Mutations in a nanobody against endoribonuclease YbeY

The surface this nanobody covers on YbeY, an endoribonuclease from Limosilactobacillus reuteri subsp. reuteri, is mostly helices and neighboring loops, with aromatic and aliphatic side chains set among charged ones.

Target sequence: MDLEIFDQTTAQLPNEQLEMVRDLLQYAAKELSLSENTEMSLTFVNNPEIKKLNAQYRNVDRATDVLSFAAEEAGDETPIIMDPEMAAEIPVNLGDLFISIDKVAEQAKFLGHSVDRELGFLAVHGFLHLNGYDHEEPADEEKMFKLQREILDGYGLTR

Starting nanobody sequence: QVQLVESGGGMVQPGGSLRLSCAASGFAFEYATLSWVRRAPGKGPEWVSTIAGYDDSTSYAESVEGRFTISRDNAKNTLYLQMNSLKPEDTALYYCAKIPRYSSSDGPDYWGQGTQVTVSS

This is the structural model for those sequences.
Amino acid sequence: MDLEIFDQTTAQLPNEQLEMVRDLLQYAAKELSLSENTEMSLTFVNNPEIKKLNAQYRNVDRATDVLSFAAEEAGDETPIIMDPEMAAEIPVNLGDLFISIDKVAEQAKFLGHSVDRELGFLAVHGFLHLNGYDHEEPADEEKMFKLQREILDGYGLTR
Amino acid sequence: QVQLVESGGGMVQPGGSLRLSCAASGFAFEYATLSWVRRAPGKGPEWVSTIAGYDDSTSYAESVEGRFTISRDNAKNTLYLQMNSLKPEDTALYYCAKIPRYSSSDGPDYWGQGTQVTVSS
């Protein structure tokens, strides 16, 4: 998977955290059997920036922990797939994630997790949303969280 | 539909113990993040303790740490709060709550009706 990570936080994440997130999401892509030409982005921000994004694109004026913007939400620029042979050559763009590192710290403390563990949880959660999973109904919630648990356990985030 | 039913409250002397229970239904209990929250007379809600859905990591408010223990039994869909060394300041209505995780929407928080704990002075 072609994964671009941007750090727009004031304090900047340690390289070890950025590499852990990269390795985790590459593992998750393999577990979902995504093609090698799949692409996405992840941007780390602080609460003020994610609040602006949430207000602008979701009409909700508050900070949140993760926002996912699937490529089909990008609108009119969506590529048209012409035939199966050409479709196999066209990169699959999942879309963009935004994670607030401030929310990661707050939630890690609240849950009794390490920062790395909470960061991994949110990264995989947002990744699954880009892949069409949700948790609006109890059955969907169980399916998504079960898969998320399997990915995190299989990766061994608690190394 | 999500239901949370608290029980096990009562009157107890200072230094005594109680165990609260919360029977849960309508959601994937073992994956849920659950909290105990209390409301003392004339005060707003106060967070007491949380148990995380994934790995049962726990956290506690400073005022109760070392005295209270949160736990759950996934086979019975039941959350517990063991309260030891109770003080008059612990007198409150105790609620269990389902904490929304990873939601981009303003879904309602789910709360039970609460169970009263009274520590007699």
């Amino acid at each position: 998977m072609d994964l671009e990570i941007f750090d727009q936080t004031t304090a900047q994440l340690p390289n070890e955290q950025l590499e852990m997130v990269r390795d985790l999401l590459q593992y998750a892509a393999k577990e979902l059997s995504l093609s090698e030409n799949t692409e996405m982005s992840l941007t780390f921000v602080n609460n003020p920036e994610i609040k602006k994004l949430n207000a602008q694109y979701r009409n909700v004026d508050r900070a949140t922990d993760v926002l996912s913007f699937a490529a089909e939400e990008a609108g009119d620029e969506t590529p048209i797939i012409m035939d199966p042979e050409m479709a196999a050559e066209i990169p699959v763009n999942l879309g963009d994630l935004f994670i607030s590192i401030d929310k990661v710290a707050e939630q890690a403390k609240f849950l009794g997790h390490s920062v790395d563990r909470e960061l991994g949880f949110l990264a995989v959660h947002g990744f699954l949303h880009l892949n069409g999973y949700d948790h609006e109904e109890p059955a969907d919630e169980e399916k998504m969280f079960k898969l998320q648990r399997e990915i995190l356990d299989g990766y061994g985030l608690t190394r | 539909q999500v239901q949370l039913v608290e029980s096990g409250g009562g009157m107890v002397q200072p230094g005594g113990s109680l165990r609260l229970s919360c029977a849960a239904s309508g959601f994937a209990f073992e994956y849920a993040t659950l909290s105990w929250v209390r409301r003392a007379p004339g005060k707003g809600p106060e967070w007491v303790s949380t148990i995380a859905g994934y790995d049962d990591s726990t956290s506690y408010a400073e005022s109760v740490e070392g005295r209270f223990t949160i736990s759950r039994d996934n086979a019975k869909n039941t959350l517990y709060l063991q309260m030891n060394s109770l003080k008059p300041e612990d007198t409150a209505l105790y609620y269990c709550a389902k904490i929304p995780r990873y939601s981009s929407s303003d879904g309602p928080d789910y709360w039970g009706q609460g169970t009263q704990v009274t520590v007699s002075s």

All structures and outcomes here are computed predictions, plausible but untested by experiment. Numbering is sequential along each chain and follows no antibody scheme. Each round mutates the binder, usually in its binding loops (CDR1 to CDR3), and compares the result with the reference, the best design so far.

Round 1. Should I worry that R to G at position 101 harms binding? Prediction: No, it seems to leave binding alone, and the reference stays. In CDR3, R101 rests against target L111 and forms a salt bridge with E118, whereas glycine only grazes target H135 and F145. The contacts do not explain why the loss is tolerated.

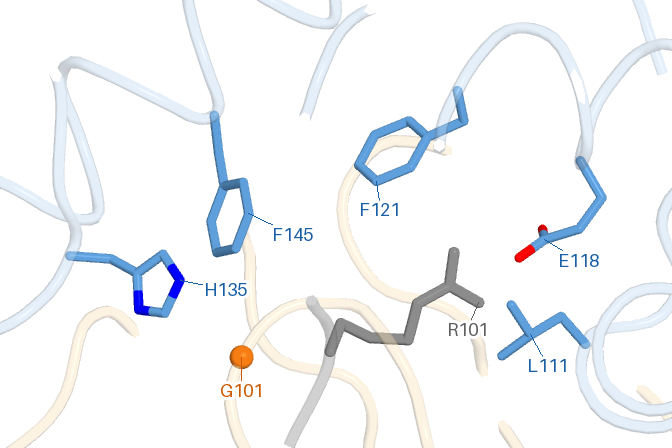
R to G at position 101, with the old residue gray, the new one orange and target residues, including L111, E118 and F145, blue. In every panel, a dashed line is a polar contact in that particular model; the text counts only contacts that most of the models share.

Round 2. Does S to R at position 57 weaken or strengthen the binder's grip? Prediction: It weakens it greatly, so serine stays. S57 in CDR2 lies against target G112 and H113. With arginine, the binder cannot be placed reliably, so crowding of that target loop is only a possible cause.

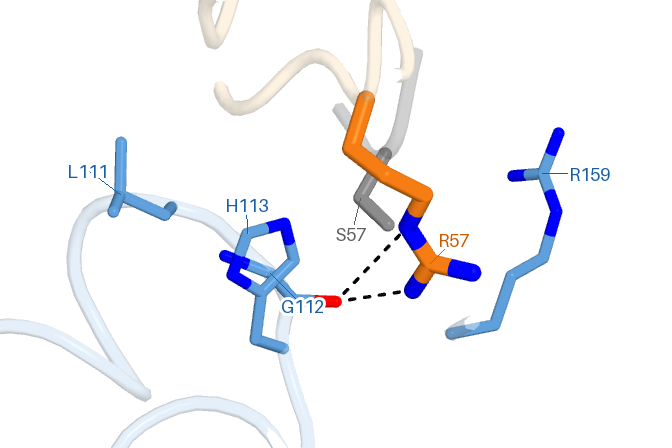
S to R at position 57, with target L111, G112, H113 and R159.

Round 3. Weaker or stronger: the binder with Y to F at position 54? Prediction: Neither, and the reference stands. Y54 in CDR2 touches target R117, F121 and R149 and hydrogen bonds to D153. Phenylalanine, lacking the hydroxyl, loses that bond and sits among target F121, F145 and R149, suggesting that the hydroxyl adds little.

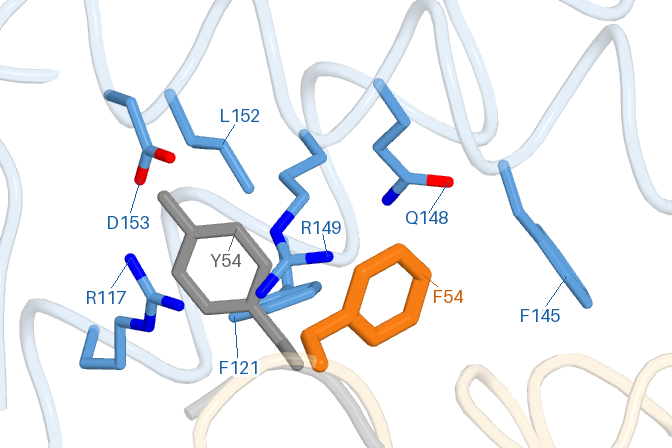
Y to F at position 54, with target F121, F145, R149 and D153.

Round 4. Good or bad for binding: I to V at position 99? Prediction: Good, and this becomes the reference. Either side chain at this CDR3 position meets target F110. Elsewhere, binder S103 and the S104 backbone gain hydrogen bonds to target Q107 and D65 respectively, and binder Y31 reaches target E142, though binder T33 leaves target L111. The smaller valine may let the loop settle differently.

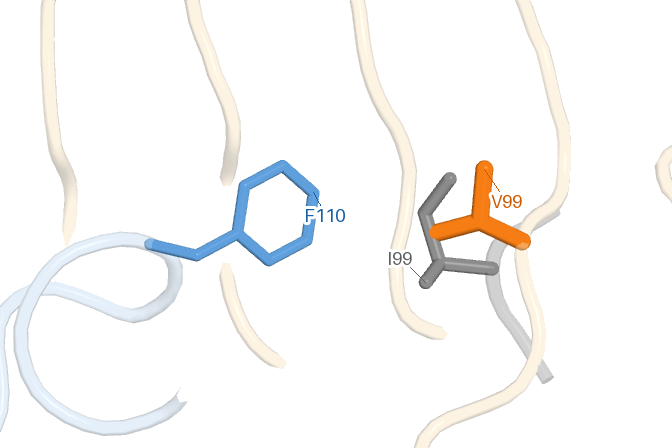
I to V at position 99, with target F110.

Round 5. Should I worry about combining Y to M at position 54, S to G at position 103 and S to E at position 104? Prediction: No, binding should improve, and all three enter the reference. Flexible M54 gives up the bond to target D153 and fits among F121, F145, Q148 and R149. In CDR3, G103 keeps a backbone bond to target D65 but loses those to R62 and Q107. E104 trades bonds to target T64 and D65 for contact with H135, near the like-charged E141. This round alone cannot apportion the credit.

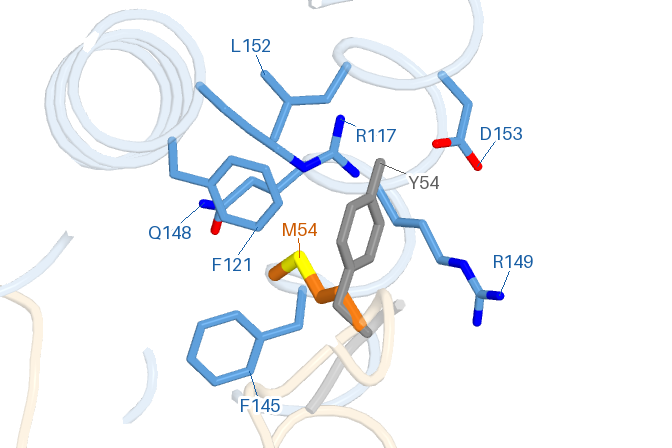
Y to M at position 54, with target F121, F145, Q148 and R149.

Round 6. Is the grip weakened or strengthened by S to L at position 35, S to G at position 57 and G to N at position 103? Prediction: Weakened, so none is kept. L35 in CDR1 makes fuller contact with target F110, but G57 loses the hydrogen bond to target R159 and N103 the backbone bond to target D65. Either loss could matter, but the mutations are not tested separately.

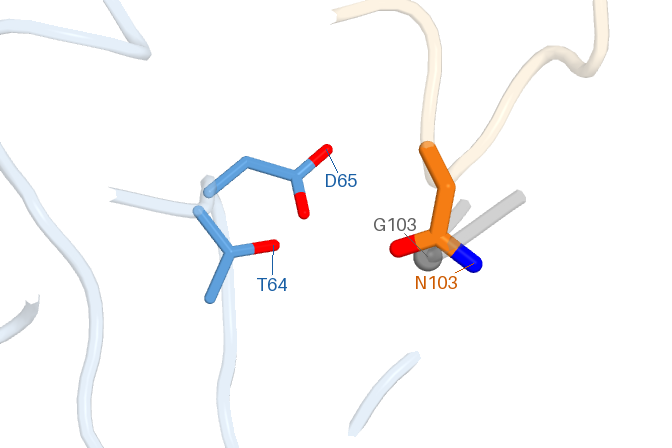
G to N at position 103, with target T64 and D65 and the old binder superimposed on the new pose.

Round 7. Weaker or stronger: the binder with R to S at position 101? Prediction: Weaker, so arginine stays. Serine touches target H135 and F145 in place of L111 and the salt bridge to E118, and binder Y102 loses its bonds to target D65 and Q148. Since glycine is tolerated in round 1, arginine's value may depend on the surrounding loop, which now differs.

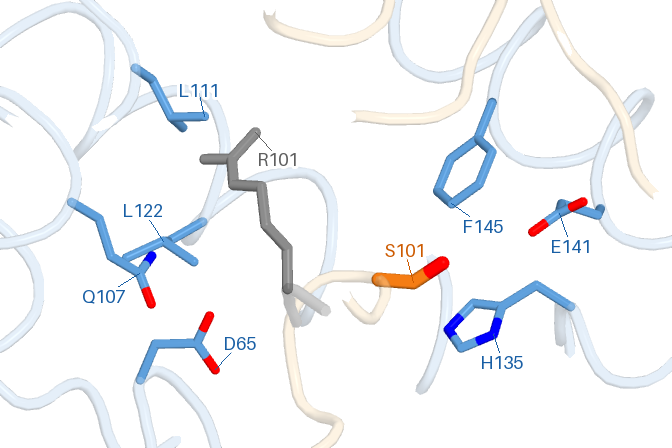
R to S at position 101, with target L111, H135 and F145.

Round 8. Good or bad for binding: D to T at position 55? Prediction: Very bad, and the reference holds. D55 in CDR2 hydrogen bonds to target H113 and forms salt bridges with R117 and R159. Neutral threonine keeps the hydrogen bond but neither bridge, which points to the negative charge as the important feature.

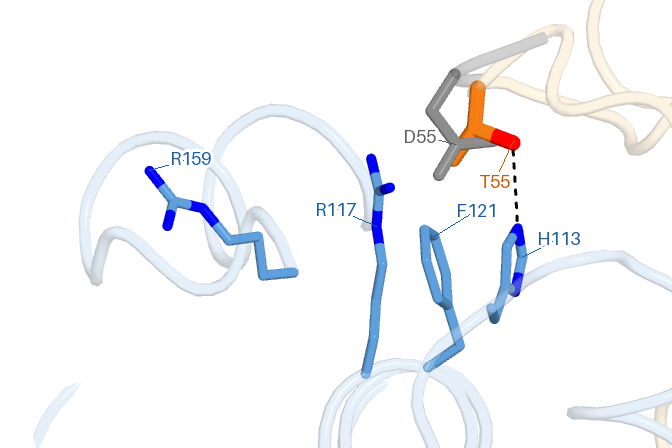
D to T at position 55, with target H113, R117, F121 and R159.

Round 9. Should I worry that M to Y at position 54 harms binding? Prediction: Yes, binding is expected to worsen sharply, so methionine stays. Tyrosine still meets target F121 and R149 and adds a hydrogen bond to R117, but loses F145 and Q148. This single reversal supports methionine in the current reference, perhaps because a flexible chain fits between these helices better than a rigid ring.

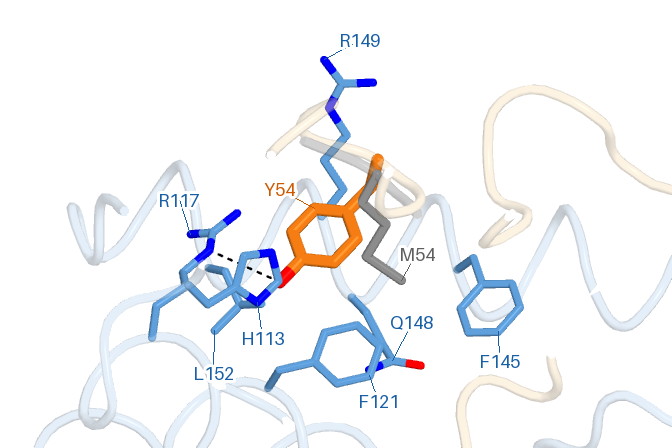
M to Y at position 54, with target R117, F121, F145, Q148 and R149.

Round 10. Does D to H at position 55 weaken or strengthen the grip? Prediction: It weakens it greatly, and aspartate is retained. Histidine leans on target F121 and hydrogen bonds to D153, giving up the links to H113, R117 and R159. A larger, mostly neutral ring apparently cannot replace a carboxylate beside arginines.

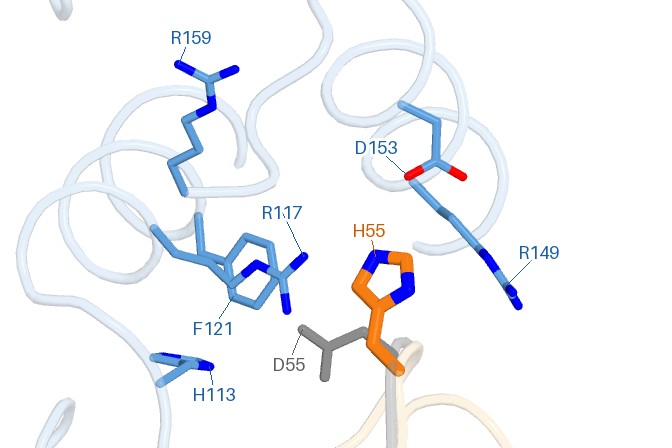
D to H at position 55, with target H113, R117, F121, D153 and R159.

Round 11. Weaker or stronger: the binder with G to A at position 26, S to L at position 59 and D to V at position 106? Prediction: Much weaker, and all are dropped. Position 26 in CDR1 only brushes target P138 either way. L59 in CDR2 swaps a hydrogen bond to the target F110 backbone for nonpolar contact with F110 and L111, while V106 in CDR3 loses the salt bridge to target K103. The lost polar contacts are plausible causes, though neither is isolated.

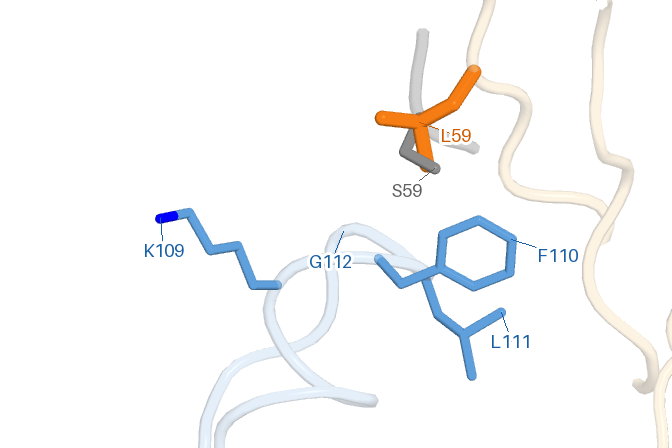
S to L at position 59, with target K109, F110, L111 and G112.

Round 12. Good or bad for binding: D to W at position 106? Prediction: Bad, so the reference is unchanged. Aspartate lies against target R62 and pairs with K103. Tryptophan instead hydrogen bonds to target Q107 and covers F110 and L111, which seems not to make up for removing an acid from basic surroundings.

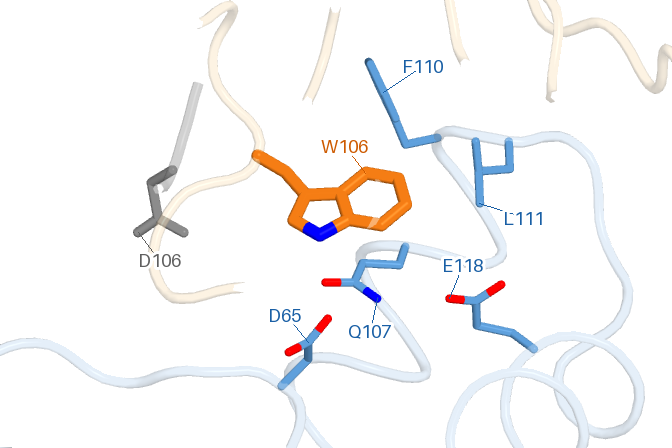
D to W at position 106, with target Q107, F110 and L111 and the old binder superimposed on the new pose.

Round 13. Should I worry about combining M to T at position 54, Y to Q at position 102 and E to Y at position 104? Prediction: Yes, binding should be far worse, and none is kept. The shorter T54 no longer reaches target F145 or Q148. In CDR3, Y102 nestles against target L122, H125 and F145 and bonds to D65 and Q148, whereas glutamine merely skims the surface. Y104 moves from target H135 to Q107 and F110. Lost hydrophobic contact may be responsible, but no single mutation can be blamed.

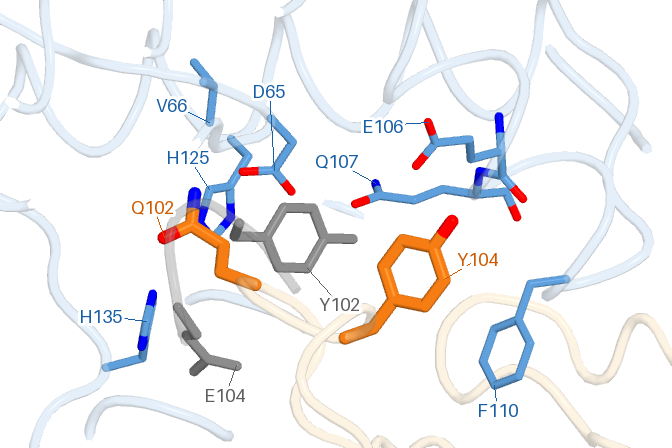
Y to Q at position 102 and E to Y at position 104, with target D65, Q107, F110, H125 and H135.

Round 14. Is the grip weakened or strengthened by F to W at position 27, D to K at position 55 and Y to F at position 102? Prediction: Greatly weakened, and the reference stays. The variant has no dependable modelled position, so its contacts are unknown. In the reference, F27 in CDR1 hardly meets target E141. Lysine would reverse the charge facing target R117 and R159, and phenylalanine lacks a hydroxyl for target Q148. Charge reversal fits the other results at position 55, but remains an inference.

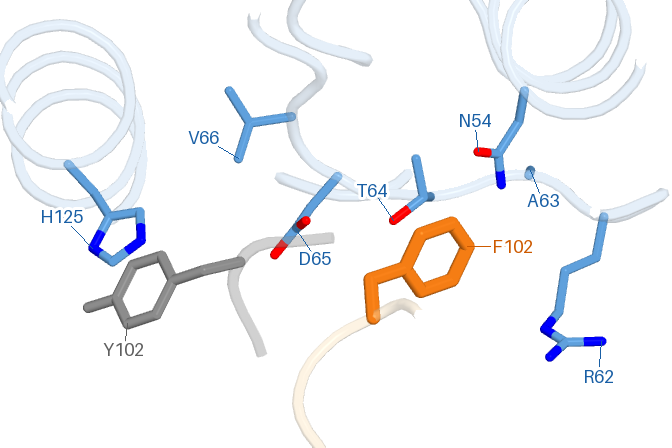
Y to F at position 102, with target D65, V66 and H125 and the variant superimposed on the earlier design's pose.

Round 15. Weaker or stronger: the binder with S to P at position 105? Prediction: Stronger, and this becomes the reference. Serine at this CDR3 position scarcely reaches target R62, while proline rests against it, and binder G103 gains a backbone bond to the same arginine. Proline may steady a suitable loop shape. Elsewhere, binder A28 leaves target E141, and binder D55 exchanges its salt bridge to target R159 for a backbone bond.

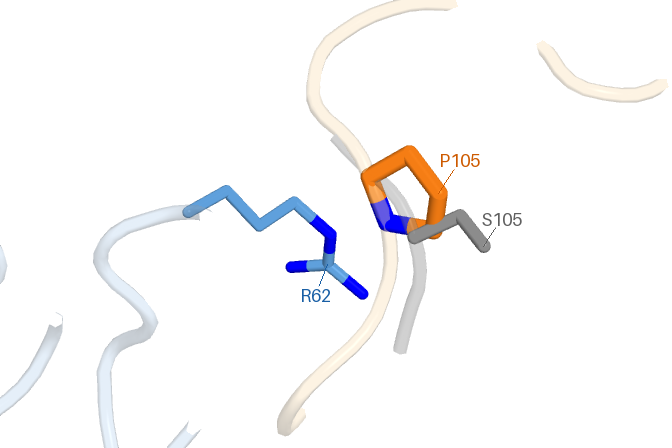
S to P at position 105, with target R62.

Round 16. Good or bad for binding: S to Q at position 57? Prediction: Very bad, so serine stays. Glutamine bonds to the target G112 backbone and touches H113 and R159, but loses serine's hydrogen bond to R159. Backbone bonds from binder D55 to target R159 and binder G103 to target R62 also disappear. As with arginine, a long side chain may fit poorly here.

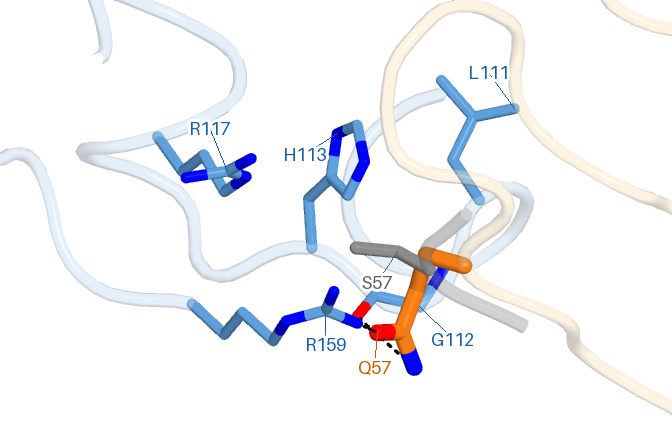
S to Q at position 57, with target G112, H113 and R159.

Round 17. Should I worry about D to H at position 55, now that the binder carries P105? Prediction: Yes, binding is again expected to be far worse, and aspartate stays. Histidine hydrogen bonds to target R117 and D153, but loses the R117 salt bridge and the bonds to H113 and R159. Binder S57 also lets go of target R159. New hydrogen bonds again seem a poor substitute for the charge.

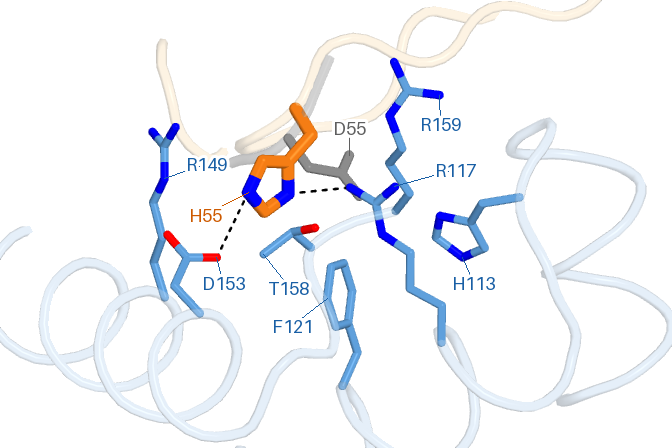
D to H at position 55, with target H113, R117, D153 and R159.

The best design overall comes from round 15 and differs from the start by M54, V99, G103, E104 and P105. It is predicted to bind far better than the starting nanobody, and its interface is modelled with confidence.

Final sequence: QVQLVESGGGMVQPGGSLRLSCAASGFAFEYATLSWVRRAPGKGPEWVSTIAGMDDSTSYAESVEGRFTISRDNAKNTLYLQMNSLKPEDTALYYCAKVPRYGEPDGPDYWGQGTQVTVSS

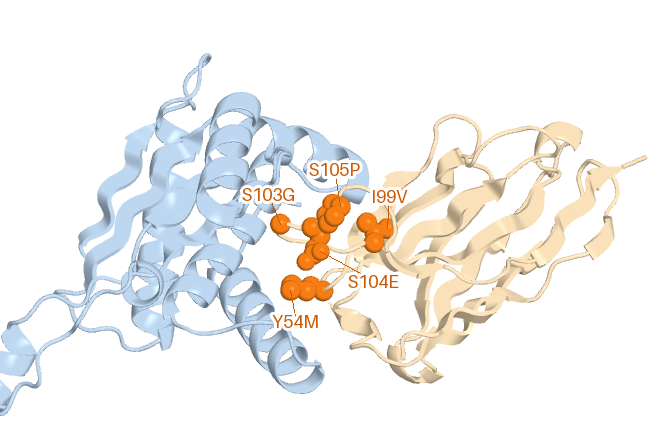
The whole final complex, with the target pale blue, the binder pale orange and side chains that differ from the start as orange spheres.

What does this target want from a binder? In CDR2, the predictions favor aspartate at position 55, facing target H113, R117 and R159, and a small hydrogen-bonding serine at 57. They favor flexible, hydrophobic methionine at 54 against target F121 and F145. Nearby, binder Y102 lays an aromatic ring against target L122, H125 and F145, although it is never mutated alone.

Elsewhere in CDR3, the predictions favor compact valine at 99 on target F110, proline at 105 on target R62, aspartate at 106 by target K103 and, in the later loop, arginine at 101 by target E118. Binder G103 and E104 bond through their backbones, and their separate value is unknown. Supporting contacts run from binder E30 and Y31 to target R149, and from binder T33, W47, T50, A52 and S59 to the patch formed by target F110 and L111.

The predictions argue against removing the negative charge at binder position 55, placing a long side chain at 57, restoring tyrosine at 54, or trading the acid at 106 for a hydrophobic residue.